Scientist: The target is acetyl-CoA carboxylase from Lactobacillaceae: MNKDVKIIVSRIKLLFKRMNKTRYWLSVINDPIDQQFNFFFFSEHQGKRTRSVPLHSIKTYQLSYLEECISELKIESALSIEYLGFYQQRWPGSQYLIQKKRDKYE

The starting antibody Fv, with heavy (HC) and light (LC) chains each numbered sequentially, is: VH: QVQLQESGPGLVKPSQTLSLTCSFSGFSIATVENPVGWIRQPSGKGLEWLAYIYKSGQQGYNPSLKSRLTISKDTSKNQVSLKITSVTAADTAVYFCARTDNGAIAYWGQGTLVTVSS VL: DIQMTQSTSSLSASVGDRVTITCRASQRVNAIVAWYQQKPGKAVKLLIYYARFLASGVPSRFSGSGSGTDYTLTISSLQQEDFATYFCQQIYGFPTTFGQGTKLEIK

Predicted structure:
């Protein structure tokens, strides 16, 4: 398992708890200033404010590398993944749009 | 903890070169991946990004000012410097050094006022 | 360059009020927006990044929202220490750019 994916998966396991009326998802953010991809863990419990926790930053700033990491991550985690900062960008391998729908926070 | 401190000349005459230095504590510019750099604020006006420098030595400049800006670092002193050549009254501003986190400027110096006056 | 416009330069409010400060981008910035607080004699403070993420140590009365070109900073119950100037920044496009600021004054 990829080094970056190992860190992300292990930190998800520490944060994820099976709780009633709690929604969990991941967010992946394109950070051109820091030249990295930032991963966040989100939780939302029954009408309370959404809580975010930083998971990891992938320092290899290549979209092809990110595509490989996401493919591995999806094998290990069923959490939904949101993408931010990838508007109109495509995965280099699959050629699908990364951000298929308008980000609800855009 | 993390601290940034600007040092500058206070007063500079038109056509001269403005030189600024930022000293960092609580982290090393030799090891941190986040860029460090400079932002300025003319009196009563908004903020303007000037330049960043990365661990690798890669530099980024505001295109509107690029021909007059030079950013450099001294890792042994844990310092970053900015030079602005051929200054005019339009360069009068408070100058901030900065470090990013998650692309936003999480750490700011207190700022140093530089006045360009004949 | 992407321009960030804060249409209100000065805003007056009372302690306890709900205050909303707006920022508009000249083109879509995909929610890669930060908000800062500036007080005289103090270092600038990051409040919000990625439009809605609360920075460490920032009181929960601060929140951010927005999408596309329109972004807001909200203070749910204004406190004495919140009177300051507030700036937005877009980080999505090159170069990164700031709004001109909104000064929040207490009545």
């Amino acid at each position: 398992m990829n080094k970056d994916v190992k860190i992300i998966v292990s930190r998800i396991k520490l944060l994820f708890k099976r709780m009633n009326k709690t929604r969990y998802w991941l967010s992946v953010i394109n950070d051109p200033i820091d030249q990295q991809f930032n991963f966040f863990f989100f939780s939302e419990h029954q009408g309370k404010r959404t809580r975010s926790v930083p998971l990891h930053s992938i320092k290899t700033y290549q979209l092809s590398y990110l595509e490989e990491c996401i493919s591995e991550l999806k094998i290990e985690s069923a959490l939904s993944i949101e993408y931010l900062g990838f508007y109109q960008q495509r995965w280099p391998g699959s050629q699908y749009l990364i951000q298929k729908k308008r980000d609800k926070y855009e | 903890q993390v601290q940034l401190q600007e040092s500058g000349p206070g007063l500079v005459k038109p056509s001269q070169t403005l030189s600024l230095t930022c000293s960092f504590s609580g982290f090393s510019i030799a090891t941190v991946e986040n860029p460090v750099g400079w932002i300025r604020q003319p009196s009563g006006k908004g903020l303007e990004w000037l330049a960043y420098i990365y661990k690798s030595g890669q530099q980024g400049y505001n295109p509107s000012l690029k021909s007059r800006l030079t950013i450099s670092k001294d890792t042994s002193k844990n310092q970053v410097s900015l030079k602005i050549t051929s200054v005019t009254a339009a360069d009068t501003a408070v100058y901030f050094c900065a470090r990013t986190d998650n692309g936003a400027i999480a750490y700011w110096g207190q700022g140093t006022l530089v006045t360009v006056s004949s | 360059d992407i321009q960030m416009t804060q249409s209100t330069s000065s805003l007056s409010a009372s302690v306890g009020d709900r205050v909303t400060i707006t920022c508009r981008a000249s083109q879509r910035v995909n929610a890669i927006v930060a908000w800062y607080q500036q007080k005289p004699g103090k270092a600038v403070k990051l409040l919000i990044y990625y439009a809605r993420f609360l920075a460490s140590g920032v009181p929960s009365r601060f929140s951010g929202s927005g999408s596309g070109t329109d972004y807001t900073l909200t203070i749910s119950s204004l406190q004495q220490e919140d009177f300051a100037t507030y700036f937005c920044q877009q980080i999505y496009g090159f170069p990164t750019t700031f709004g001109q600021g909104t000064k929040l004054e207490i009545k």

Colleague: All structures and binding effects here are computed predictions, not measurements.

Scientist: What happens with HC Y52H and D101P?

Colleague: HC Y52 rests against target I33, and HC D101 sits near the like-charged target D34. The variant is far less likely to bind, by the model, so the start remains the working design. No reliable pose emerges to explain why.

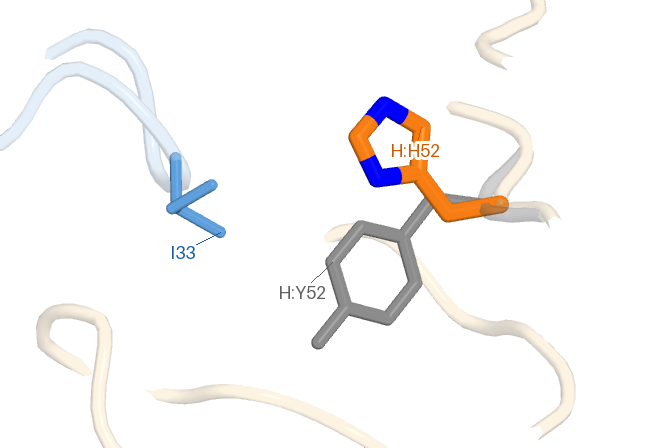
HC Y52H overlaid on the earlier pose near target I33, with the old side chain gray, the new orange and the target blue. Each close-up shows one of several predicted models, with close polar atoms joined by dashes; the discussion ignores those that don't recur across predictions.

Scientist: And HC Y54W with N102D?

Colleague: HC Y54 hydrogen-bonds to the target's I33 backbone and touches Q35, while HC N102 bonds to target N38 and, through its backbone, D34. The pair is predicted to weaken binding greatly. The pose is uncertain, though another acid near target D34 may be repelled.

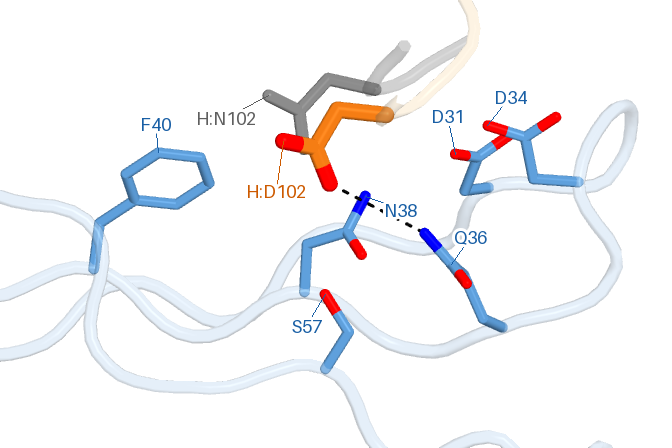
HC N102D near target D31, D34 and N38.

Scientist: What about HC E33D with LC N30D?

Colleague: HC E33 grazes target K59, and LC N30 bonds to the backbone of target G85 and Y87. This variant is far superior by the score and becomes the working design. HC D33 forms a salt bridge with target K59, perhaps because the shorter acid places its charge better. LC D30 keeps target G85 and trades Y87 for a hydrogen bond to Q99. Either substitution could be responsible.

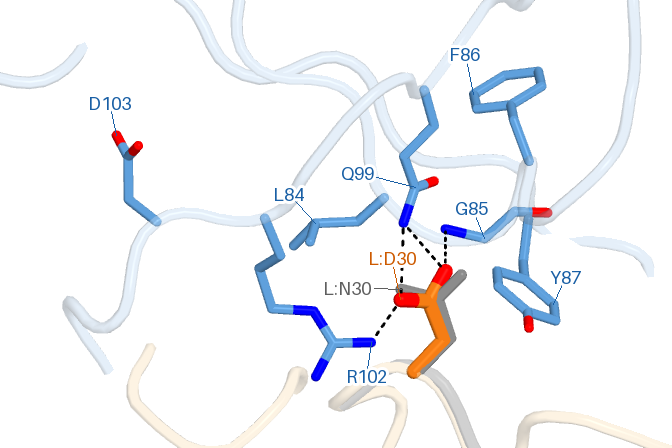
LC N30D near target G85, Y87 and Q99.

Scientist: How do HC D33G and N34R fare?

Colleague: HC D33 holds that salt bridge, and HC N34 hydrogen-bonds to target D34. Replacing them is predicted to weaken binding. Both interactions vanish, and the arginine lies near target K59, probably adding repulsion.

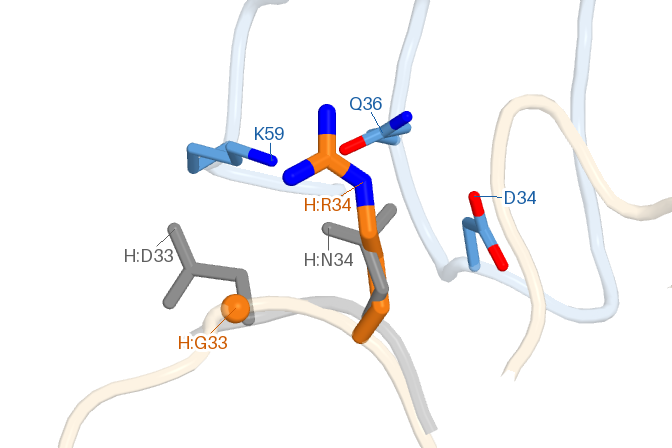
HC D33G and N34R near target D34, Q36 and K59.

Scientist: And HC N34Y with N102V?

Colleague: These asparagine side chains bond to target D34 and N38, respectively. By the score, the variant is far inferior. Both bonds give way to simple packing, although HC V102 keeps the backbone bond. Leaving polar target groups without partners may be the cost.

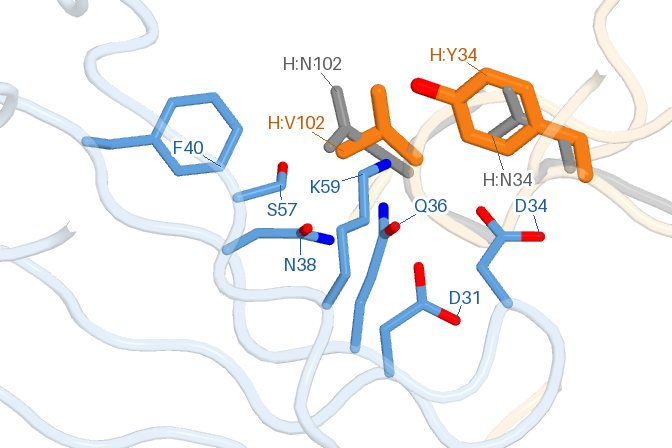
HC N34Y and N102V near target D34 and N38.

Scientist: What of HC G103K with LC D30Q?

Colleague: The HC G103 backbone bonds to target D31 and D34, and LC D30 bonds to target G85 and Q99. The model makes binding much less likely and offers no dependable pose. Lysine might not fit where glycine approaches so closely, but that is conjecture.

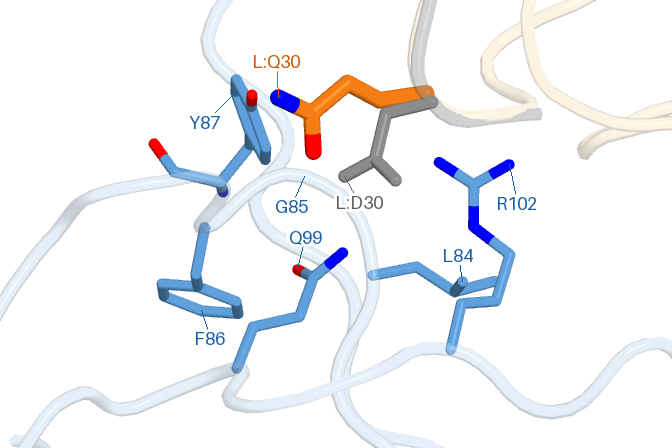
LC D30Q overlaid on the earlier pose near target G85 and Q99.

Scientist: How about LC Y49L and F53I?

Colleague: Both rings lie against target F40, and LC F53 also meets target F42. The pair is predicted to strengthen binding and joins the working design. LC L49 only brushes target F40, while LC I53 keeps both contacts and adds target S52. Smaller aliphatic side chains may fit this aromatic patch better.

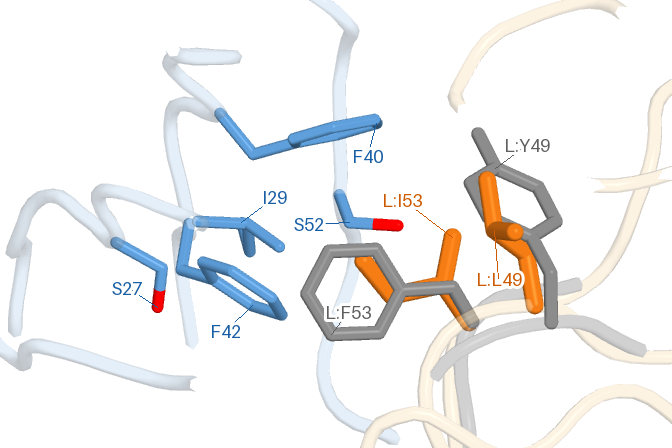
LC Y49L and F53I near target F40, F42 and S52.

Scientist: And LC R28S with L54F?

Colleague: LC R28 leans on target Y87, and LC L54 grazes target R49. Predicted binding is essentially unchanged, so the working design stays. Serine loses its contact while phenylalanine settles against target R49, possibly an even trade.

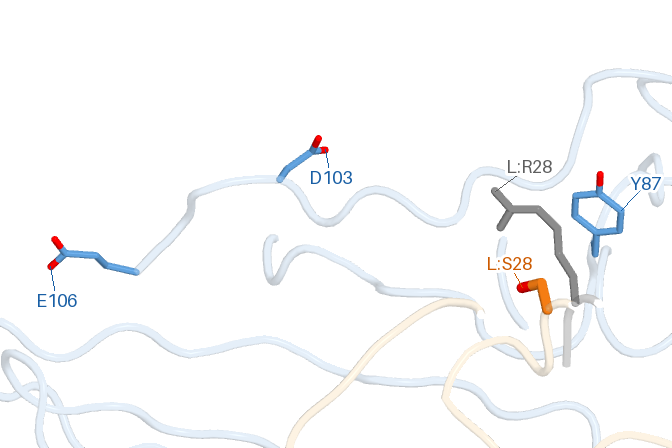
LC R28S near target Y87 and E106.

Scientist: What do HC N34D and LC D30S do?

Colleague: HC N34 bonds to target D34, and LC D30 now bonds to the backbone of target G85 and F86. The substitutions are predicted to weaken binding sharply. No trustworthy pose results, but an acid facing target D34 would plausibly turn attraction into repulsion.

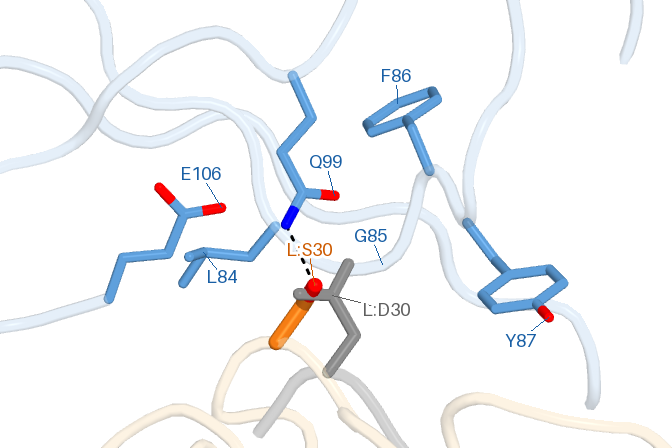
LC D30S near target G85, F86 and Q99.

Scientist: And HC D33E with Y54L?

Colleague: HC D33 pairs with target K59, and HC Y54 engages target I33 and Q35. This variant is inferior by the score. The salt bridge and the tyrosine's hydrogen bond disappear, as does HC Q58's bond to target Q35. Each loss may contribute.

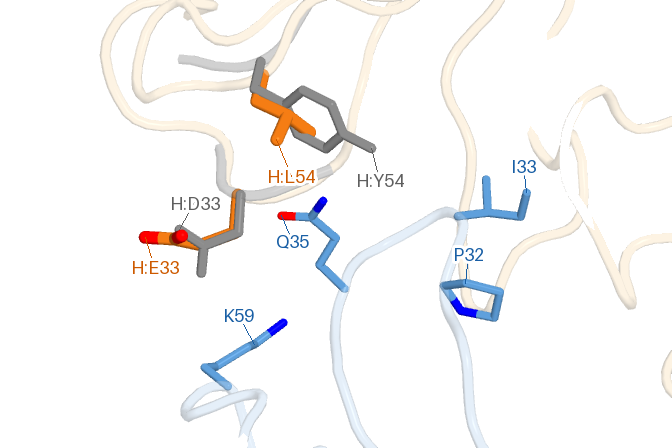
HC D33E and Y54L near target I33, Q35 and K59.

Scientist: What about HC Q58S and N102T?

Colleague: The old side chains bond to target Q35 and N38, respectively. The variant is about as likely to bind, by the model, and is not kept. Both bonds go, but threonine retains the backbone bond to target D34 and nestles against N38 and F40, which may compensate.

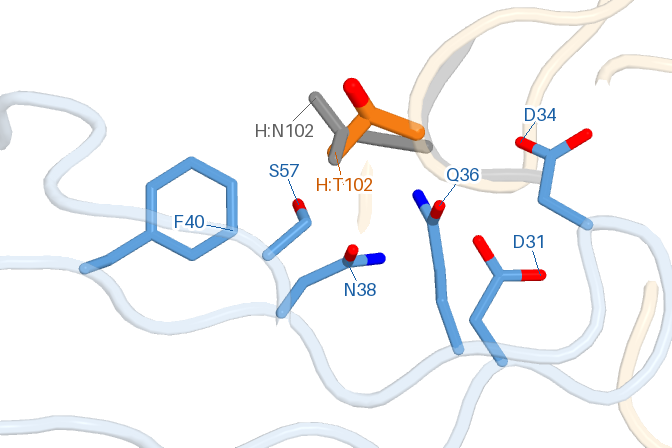
HC N102T near target D34, N38 and F40.

Scientist: And HC G60K with LC A55Q?

Colleague: Neither old residue touches the target consistently. The variant is superior by the score and becomes the working design. HC K60 just reaches target Q35, and LC Q55 makes no lasting contact. HC Y52 regains target I33 as LC T96 loses it, but the contacts don't really explain the gain.

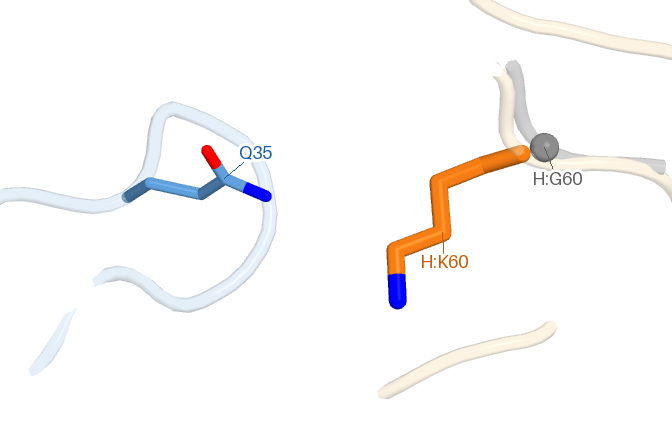
HC G60K near target Q35.

Scientist: How do LC Y50F and R52Y compare?

Colleague: LC Y50 covers target I29 and F40 and bonds to N38, while LC R52 skims target W25, F42 and E82. Binding becomes less likely, by the model. LC F50 keeps the packing but lacks the hydroxyl for that bond, a plausible cause, though LC Y52 also loses contact.

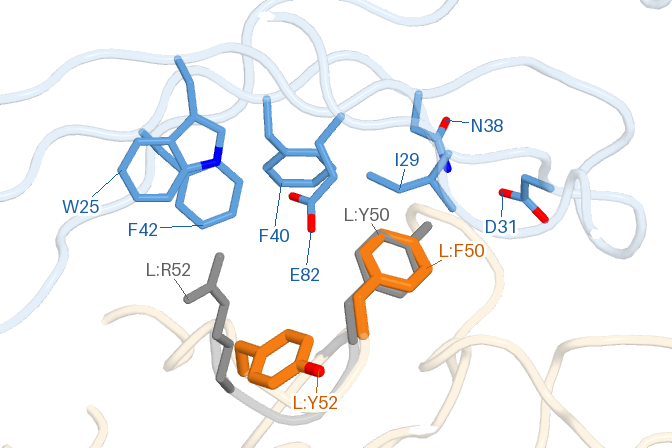
LC Y50F and R52Y near target I29, N38, F40 and F42.

Scientist: And HC Y54L with T100R?

Colleague: HC Y54 holds target I33 and Q35, and HC T100 bonds to target D34. This pair is far inferior by the score. Arginine gains salt bridges to target D31 and D34, but leucine disengages, and HC N34 and Q58 lose their hydrogen bonds. The new charge pairs apparently cannot replace that network.

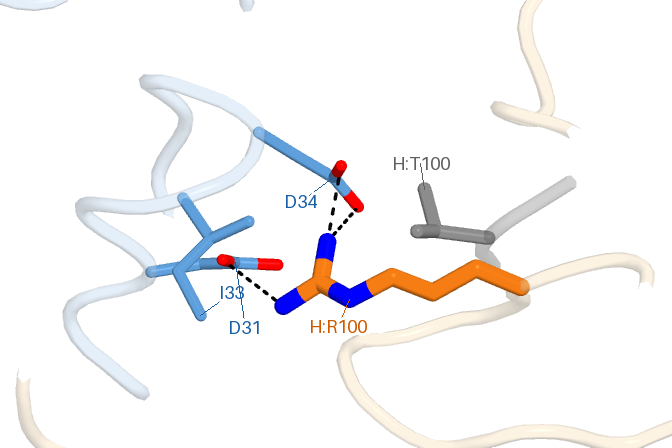
HC T100R near target D31, I33 and D34.

Scientist: What happens with HC N102R and LC R28N?

Colleague: HC N102 contacts target D34, N38 and F40, while LC R28 now only grazes target E106. The score is about level, and neither is carried forward. HC R102 keeps the backbone bond and lies along target N38, F40 and P54, and LC N28 meets target Y87. Added packing may offset the lost bond to target N38.

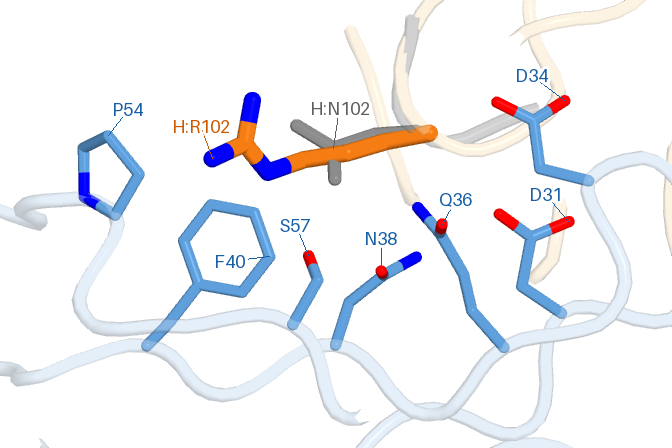
HC N102R near target N38, F40 and P54.

Scientist: And LC A31K with I32L?

Colleague: LC A31 has no stable contact, and LC I32 touches target I29 and L84. Predicted binding hardly moves, so the working design stands. Lysine reaches target L84 and leucine adds target G85, contacts that seem to count for little.

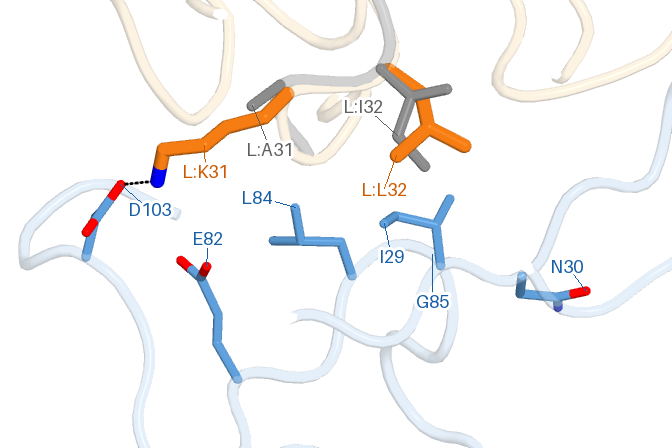
LC A31K and I32L near target I29, L84 and G85.

Scientist: What about LC R52T and Y92F?

Colleague: LC R52 has only its glancing contacts, and LC Y92 rests on target G85. The variant is comparable by the score and is not adopted. Threonine makes no regular contact and phenylalanine still covers target G85, suggesting that neither the arginine nor this hydroxyl matters much.

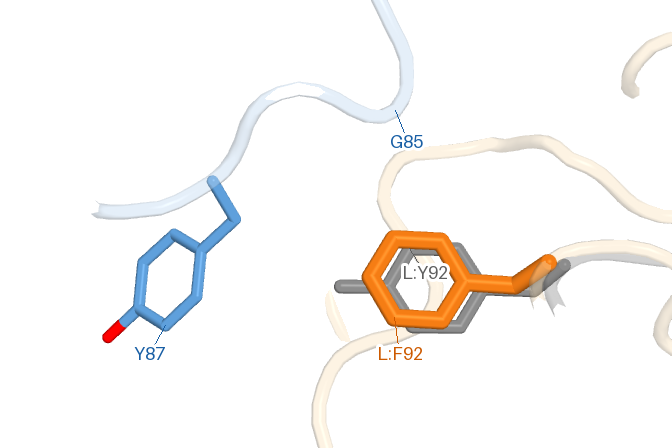
LC Y92F near target G85 and Y87.

Scientist: Which design is best overall?

Colleague: The one carrying HC E33D and G60K with LC N30D, Y49L, F53I and A55Q. It is modelled with a confident interface and as far more likely to bind than the start: VH: QVQLQESGPGLVKPSQTLSLTCSFSGFSIATVDNPVGWIRQPSGKGLEWLAYIYKSGQQKYNPSLKSRLTISKDTSKNQVSLKITSVTAADTAVYFCARTDNGAIAYWGQGTLVTVSS VL: DIQMTQSTSSLSASVGDRVTITCRASQRVDAIVAWYQQKPGKAVKLLILYARILQSGVPSRFSGSGSGTDYTLTISSLQQEDFATYFCQQIYGFPTTFGQGTKLEIK

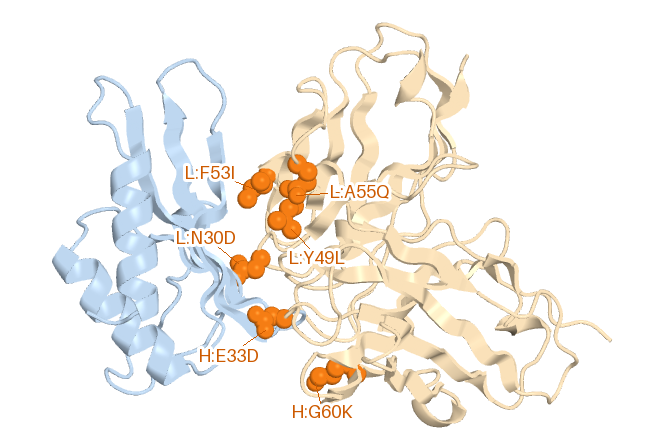
The final complex, with the target pale blue, the binder pale orange and side chains that differ from the start as orange spheres.

Scientist: So what does this target want from a binder?

Colleague: Substitutions come in pairs here, so individual roles are inferred. Around the target's D31 to Q35 stretch, the predictions favor neutral hydrogen bonding from HC N34, Y54 and T100, with glycine at HC 103. They also favor aspartate at HC 33 facing target K59, and at LC 30 beside target G85 and Q99. The hydrophobic patch of target I29, F40 and F42 suits aliphatic side chains at LC 49 and 53, plus tyrosine at LC 50, whose hydroxyl reaches target N38. HC K60 and LC Q55 are favored together, for unclear reasons.

HC 102 tolerates threonine or arginine, both of which keep its backbone bond. The predictions argue against adding acids beside target D34, putting positive charge beside target K59, or trading the hydrogen-bond network for new salt bridges.